User: What chemical problem does this site on the Marinomonas phage tail assembly protein pose for an antibody Fv?

Model: It mixes basic, polar and hydrophobic side chains, mostly on helices and loops, so a binder must bury nonpolar surface without stranding charged groups. All structures and binding effects here come from computation, not measurement.

User: These are the sequences, with the heavy chain (HC) and light chain (LC) each numbered sequentially.

Target: MSKELLKEKEVALSDGRIVKVRKPKLRDIRIHFSEPNLEERQIAIVGTLAQMTVDELDALDYDDFILLKDTAESFLSSTGAVA

Starting Fv: VH: EVQLVQSGAEVKKPGASVKVSCKASGYDFTDYYIYWVRQAPGQGLEWIGEIDPEDDETNFNEKFKSRATLTVDTSTSTAYLELSSLRSEDTAVYYCARDIFEEYWGQGTLVTVSS VL: DIQMTQSPSSLSASVGDRVTITCKASQNVLVPVAWFQQKPGKAPKGLIRSTSILESGVPSRFSGSGSGTDFTLTISSLQPEDFATYYCQQLNPNSITFGQGTKVEIK

Here is the predicted structure of the unmutated complex.
Amino acid sequence: MSKELLKEKEVALSDGRIVKVRKPKLRDIRIHFSEPNLEERQIAIVGTLAQMTVDELDALDYDDFILLKDTAESFLSSTGAVA
Amino acid sequence: EVQLVQSGAEVKKPGASVKVSCKASGYDFTDYYIYWVRQAPGQGLEWIGEIDPEDDETNFNEKFKSRATLTVDTSTSTAYLELSSLRSEDTAVYYCARDIFEEYWGQGTLVTVSS
Amino acid sequence: DIQMTQSPSSLSASVGDRVTITCKASQNVLVPVAWFQQKPGKAPKGLIRSTSILESGVPSRFSGSGSGTDFTLTISSLQPEDFATYYCQQLNPNSITFGQGTKVEIK
Repeated sequence: MSKELLKEKEVALSDGRIVKVRKPKLRDIRIHFSEPNLEERQIAIVGTLAQMTVDELDALDYDDFILLKDTAESFLSSTGAVA
Repeated sequence: EVQLVQSGAEVKKPGASVKVSCKASGYDFTDYYIYWVRQAPGQGLEWIGEIDPEDDETNFNEKFKSRATLTVDTSTSTAYLELSSLRSEDTAVYYCARDIFEEYWGQGTLVTVSS
Repeated sequence: DIQMTQSPSSLSASVGDRVTITCKASQNVLVPVAWFQQKPGKAPKGLIRSTSILESGVPSRFSGSGSGTDFTLTISSLQPEDFATYYCQQLNPNSITFGQGTKVEIK
């Protein structure tokens, strides 16, 4: 059950949609390793975790995309890394 | 070496259920999804669904969602597909496969559904 | 879900021929396409992942390309062991879709 509490987070977008962002698994990241541009890879990872198509991603307000990205990254902050 | 070994062929009547096993070896079973694909005679590949052995999370092809159950037993490194309410069109070879990276496939299990 | 449509559904070719198989997605794909080979009576075998990356042990005569909705598998010089059925695969978030297959037969 502790895994279930950490499996996803809900994000309210500026247009009122509620989007579920899944906790990243290695698979979710590794399917995008062929994309060498870090920013493009990050966008693709966010789309995968939020279950959004390319067209849906391209239609987001930038602040909404950042909110989704920050939510996705929040699952990784448990490492507590300084560097 | 990685292996996926499936249970033997099954003959079933319409309306019955079938449970196919897939025993994995040669890797850490919880590190990779297991997905299930079937192939009717002379037809292409059809994805049924997938399961993450780490947390039992499943995703299904909508066509099968009401009749298919995917489970794992991590103590024996075995995945299971159960398909209920069988019909003749469910006659197919059923495959288990590991993750789309360095993928490995089981040998297939023929399920025949006939009156 | 994204539908994957392969062309042609079958083709006849001779050893040494260049073979091109296409796969069209019903919408732009977020996750790159994979390609599989299946010989009669055997389980499928991965050839290419991420549109263009050859799986280990796959001969260099196989190549993949594409973007957006259009993806291509090419065999530059067909060998006897290449007569098989080929499938494209798309991993949409939380689902997998295969093309219907392309059978490559000896002429």

What does LC N94->E do in CDR-L3?

Model: The starting design has no reliable pose, so N94 has no assignable partners. The mutation is predicted to be damaging. The pose stays uncertain, leaving no contacts to explain why.

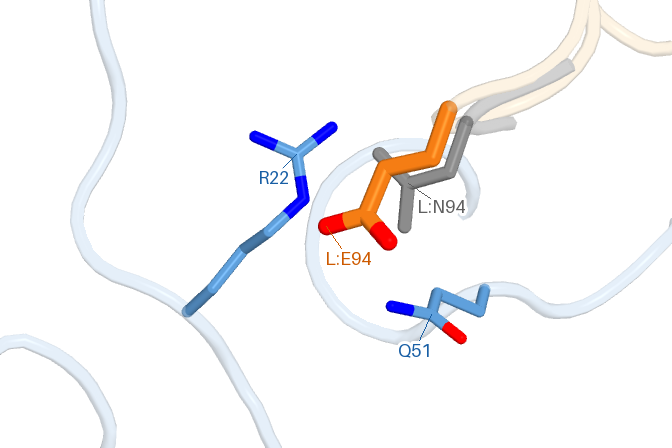
LC N94->E near target R22 and Q51, with the old side chain gray, the new one orange and target residues blue. Each close-up shows one of several predicted models, with close polar atoms joined by dashes; the text counts only contacts that most of the models share.

User: What about LC V29->Y in CDR-L1, where the valine's contacts are equally unknown?

Model: This is predicted to be strongly advantageous, and it becomes the working design. Y29 lies against target loop residues Q51, M52 and T53. Its broad ring probably anchors the Fv by covering more of that loop than valine could.

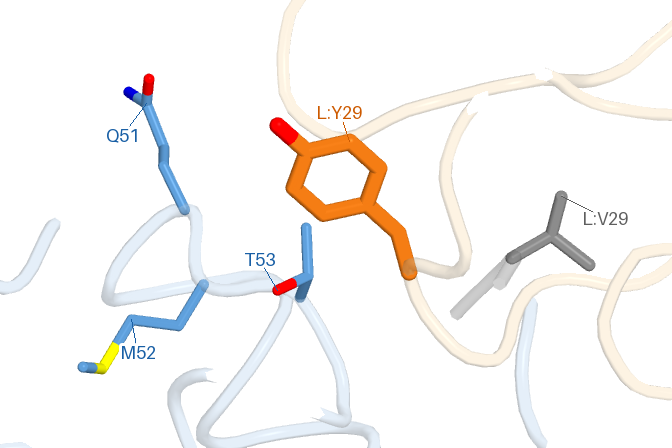
LC V29->Y beside target Q51, M52 and T53, with the old binder overlaid on the new pose.

User: Suppose LC Y29->P replaces the ring lying on that loop.

Model: The candidate is predicted to be severely damaging. Proline only grazes target V54, and two hydrogen bonds vanish: LC N28 to target V54, and LC L30 to target H32. New contacts arise elsewhere, but apparently cannot replace the anchor.

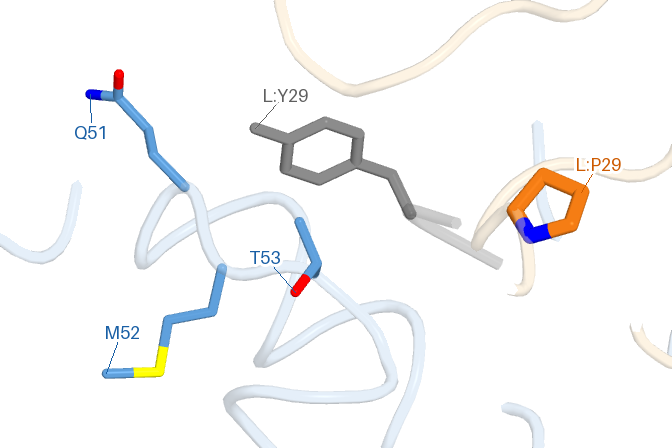
LC Y29->P with target Q51, M52 and T53.

User: HC F101 in CDR-H3 rests on target R27, R30 and I31. How does F101->T fare?

Model: It is predicted to be tolerated, with little net change, and the working design keeps F101. Threonine retains only R30. Meanwhile LC N94 gains a hydrogen bond to target Q51 and LC P93 leaves target T48, so gains and losses may balance.

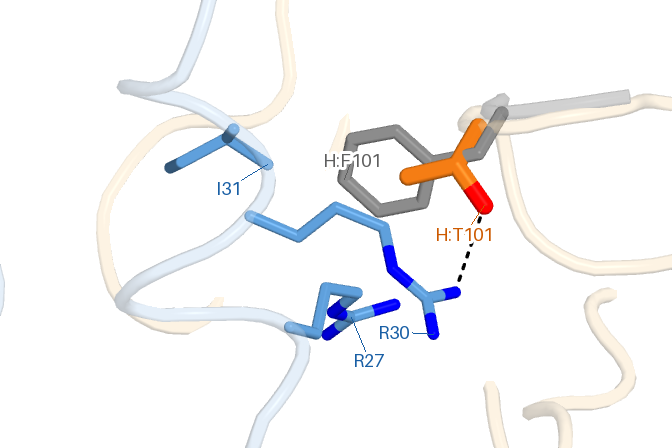
HC F101->T with target R27, R30 and I31.

User: And LC P93->G, where the CDR-L3 proline sits against target T48 and Q51?

Model: That is predicted to be advantageous and joins the working design. Glycine merely brushes target R22, R27, D28 and T48, so contacts do not explain the gain. A freer backbone may let the loop settle better.

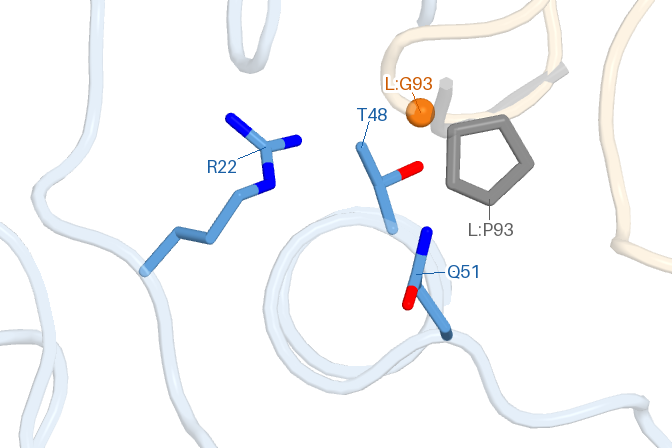
LC P93->G with target R22, T48 and Q51.

User: What happens with LC Q27->M and LC N94->S together?

Model: Q27 contacts target T53, while N94 skims target R22 and R27. The pair is predicted to be tolerated, leaving the working design unchanged. Methionine keeps T53, and serine lightly meets target R27 and Q51, so the interface changes little.

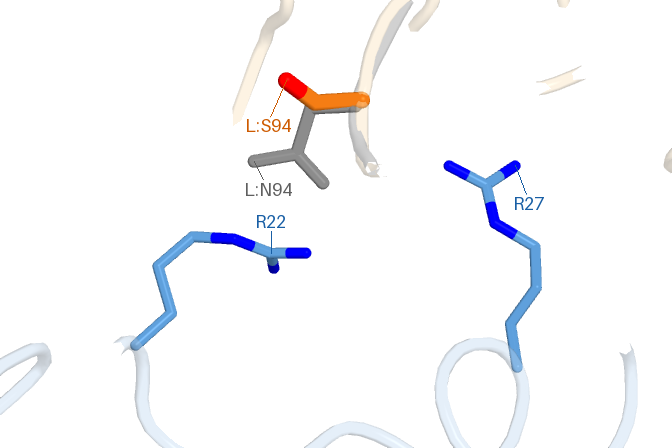
LC N94->S with target R22 and R27.

User: How about LC L30->F with LC N94->F?

Model: L30 nestles against target A44 and V54 and hydrogen-bonds through its backbone to target H32; N94 makes only glancing contact. Together, the mutations are predicted to be highly damaging. F30 keeps leucine's contacts, F94 meets target R22 and Q51, and the LC G93 backbone bonds to R22, but LC L91 loses target I31. The rings may displace CDR-L3, though neither can be blamed alone.

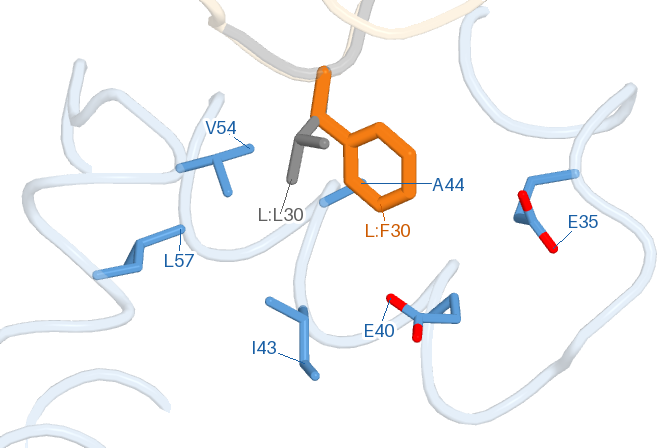
LC L30->F among target E35, E40, I43, A44, V54 and L57.

User: LC Y29->T swaps the ring on target Q51, M52 and T53 for a small hydroxyl-bearing side chain. What follows?

Model: The change is predicted to be very damaging. Threonine holds only T53, and LC L30 loses its bond to target H32 while picking up target I43. A hydroxyl without tyrosine's reach seems insufficient.

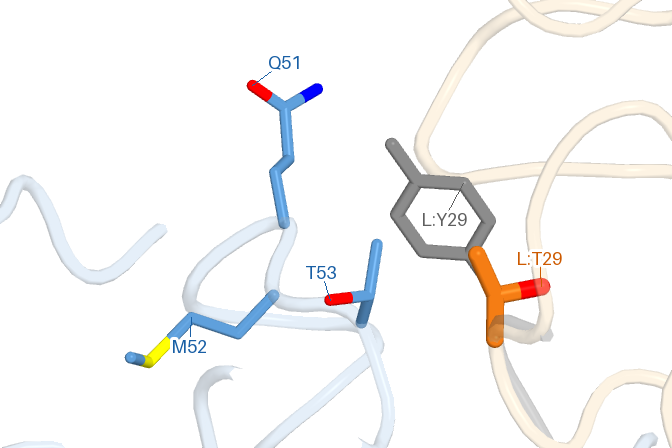
LC Y29->T with target Q51, M52 and T53.

User: What of LC L30->Y alone, at the leucine touching target H32, A44 and V54?

Model: It is predicted to be damaging. Tyrosine keeps A44 and V54, reaches target E40 and hydrogen-bonds to target E35, but the backbone bond to H32 is gone. Extra bulk may suit this spot poorly, which would also fit the phenylalanine candidate.

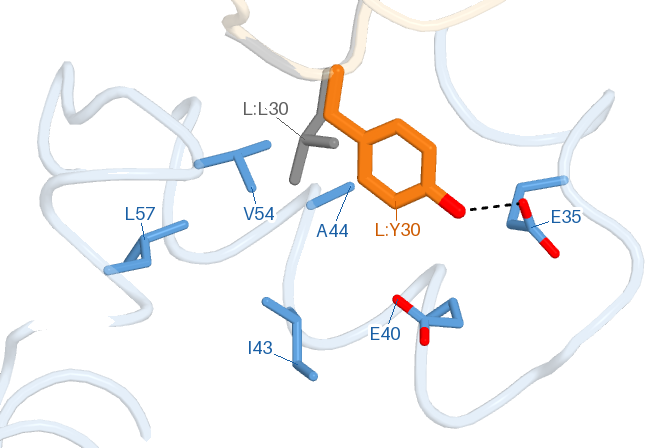
LC L30->Y among target E35, E40, I43, A44, V54 and L57.

User: Does LC Q27->H matter, given that the glutamine leans on target T53?

Model: This one is predicted to be tolerated and about neutral, so Q27 stays. Histidine touches T53 just as glutamine and methionine do, suggesting an undemanding position.

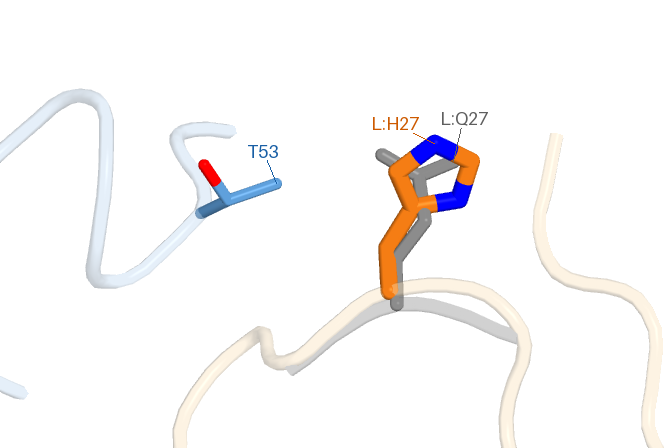
LC Q27->H beside target T53.

User: Consider HC D99->E with LC G93->R.

Model: D99 in CDR-H3 has no consistent partner, and G93 only brushes the target. The combination is predicted to be damaging. E99 forms a salt bridge with target R27 and R93 rests on target Q51, but LC L91 loses target I31. Arginine may crowd the loop or be repelled by nearby target arginines, although the two mutations' effects cannot be separated.

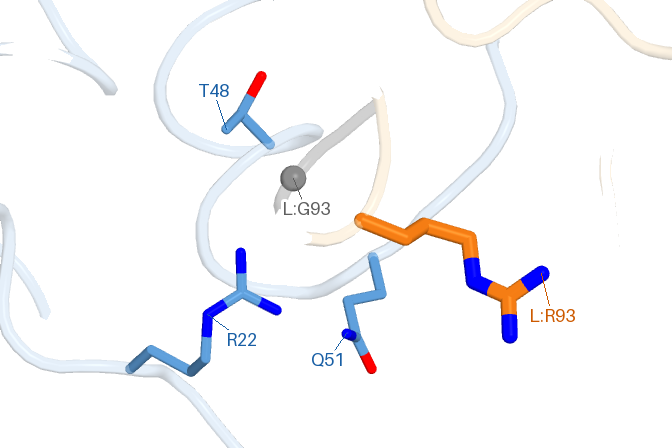
LC G93->R with target R22, T48 and Q51.

User: LC V31 in CDR-L1 scarcely reaches target H32 and T48. What does V31->Y do?

Model: Here the mutation is predicted to be damaging. Tyrosine presses on target I31 and T48, while LC L30 loses its backbone bond to H32. The larger side chain probably nudges CDR-L1 out of place.

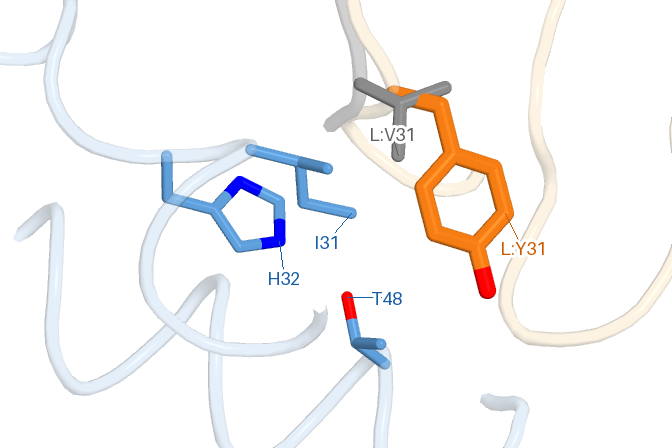
LC V31->Y with target I31, H32 and T48.

User: And LC Y29->L, putting leucine where the ring meets target Q51, M52 and T53?

Model: Leucine is predicted to be severely damaging. It retains only T53, so hydrophobicity alone appears inadequate.

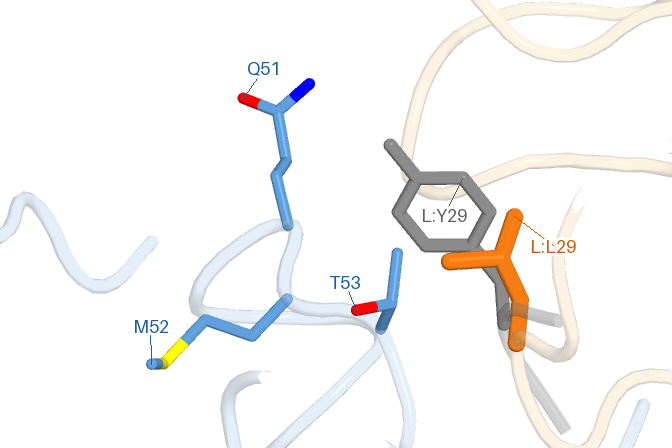
LC Y29->L with target Q51, M52 and T53.

User: How does LC Y29->I do against those same three residues?

Model: It too is predicted to be strongly damaging. Only the T53 contact survives, and LC P32 loses target I31. Like the other replacements, isoleucine seems too small to span the loop.

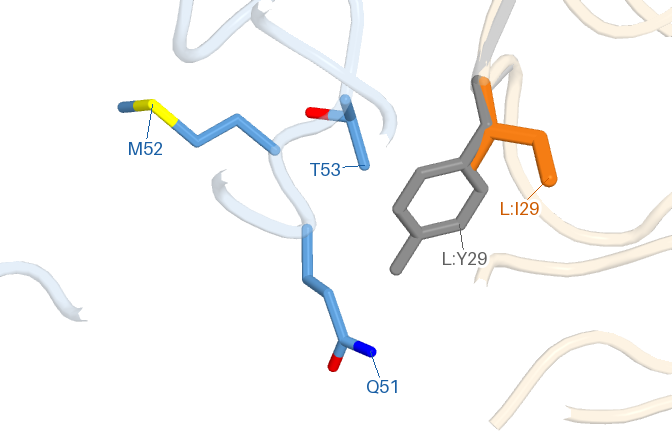
LC Y29->I with target Q51, M52 and T53.

User: What about HC Y32->D with LC N94->E?

Model: Y32 in CDR-H1 has no lasting target contact, and N94 skims target R22 and R27. The pair is predicted to be advantageous and enters the working design. E94 lies against R22 and forms a salt bridge with it, LC N92 gains a hydrogen bond to target Q51, and D32 still has no steady partner. Added negative charge plausibly suits this basic patch, but neither mutation is tested alone in this background. N94->E is predicted to be damaging in the starting design, so it may need an established pose or the accompanying mutation.

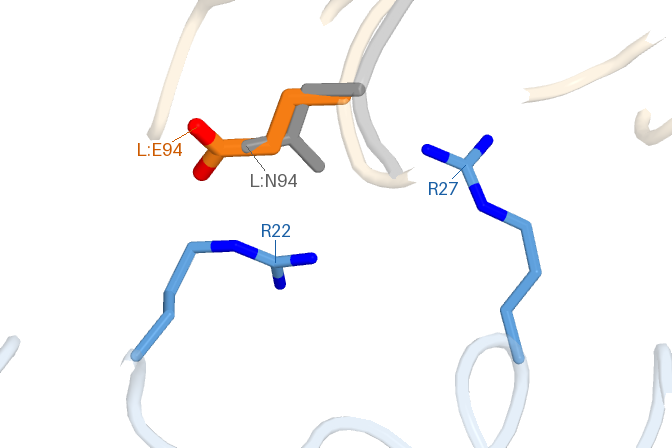
LC N94->E with target R22 and R27.

User: Which design is best overall?

Model: The one carrying LC V29->Y, LC P93->G, LC N94->E and HC Y32->D. It is predicted to be far better than the start, with a confidently modelled interface.

Final Fv: VH: EVQLVQSGAEVKKPGASVKVSCKASGYDFTDDYIYWVRQAPGQGLEWIGEIDPEDDETNFNEKFKSRATLTVDTSTSTAYLELSSLRSEDTAVYYCARDIFEEYWGQGTLVTVSS VL: DIQMTQSPSSLSASVGDRVTITCKASQNYLVPVAWFQQKPGKAPKGLIRSTSILESGVPSRFSGSGSGTDFTLTISSLQPEDFATYYCQQLNGESITFGQGTKVEIK

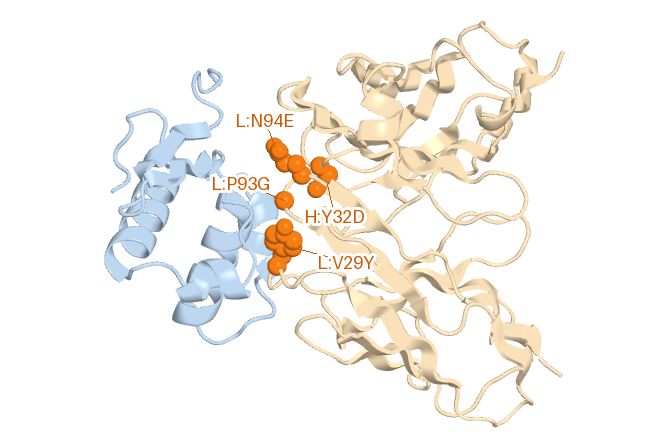
The final complex, with the target pale blue, the binder pale orange and side chains that differ from the start as orange spheres.

User: So what does this target want from a binder?

Model: The predictions favor, above all, tyrosine at LC 29, spanning target Q51, M52 and T53; other aromatics are untested. Beside it, they favor leucine at LC 30 on target A44 and V54, with backbone bonds from LC N28 to target V54 and LC L30 to target H32. Nonpolar LC P32, LC L91 and HC F101 cover target I31, and glycine is preferred at LC 93.

Acidic side chains meet the basic residues in the model: LC E94 pairs with target R22, HC E50 with target R27, and HC D52 and D55 with target K25, which HC Y33 also hydrogen-bonds. LC 27 accepts several side chains, and HC 101 tolerates threonine.

The predictions argue against smaller side chains at LC 29, aromatic bulk at LC 30 or 31, and possibly arginine at LC 93. They also disfavor new contacts gained at the cost of the bond to target H32 or LC L91's hold on target I31.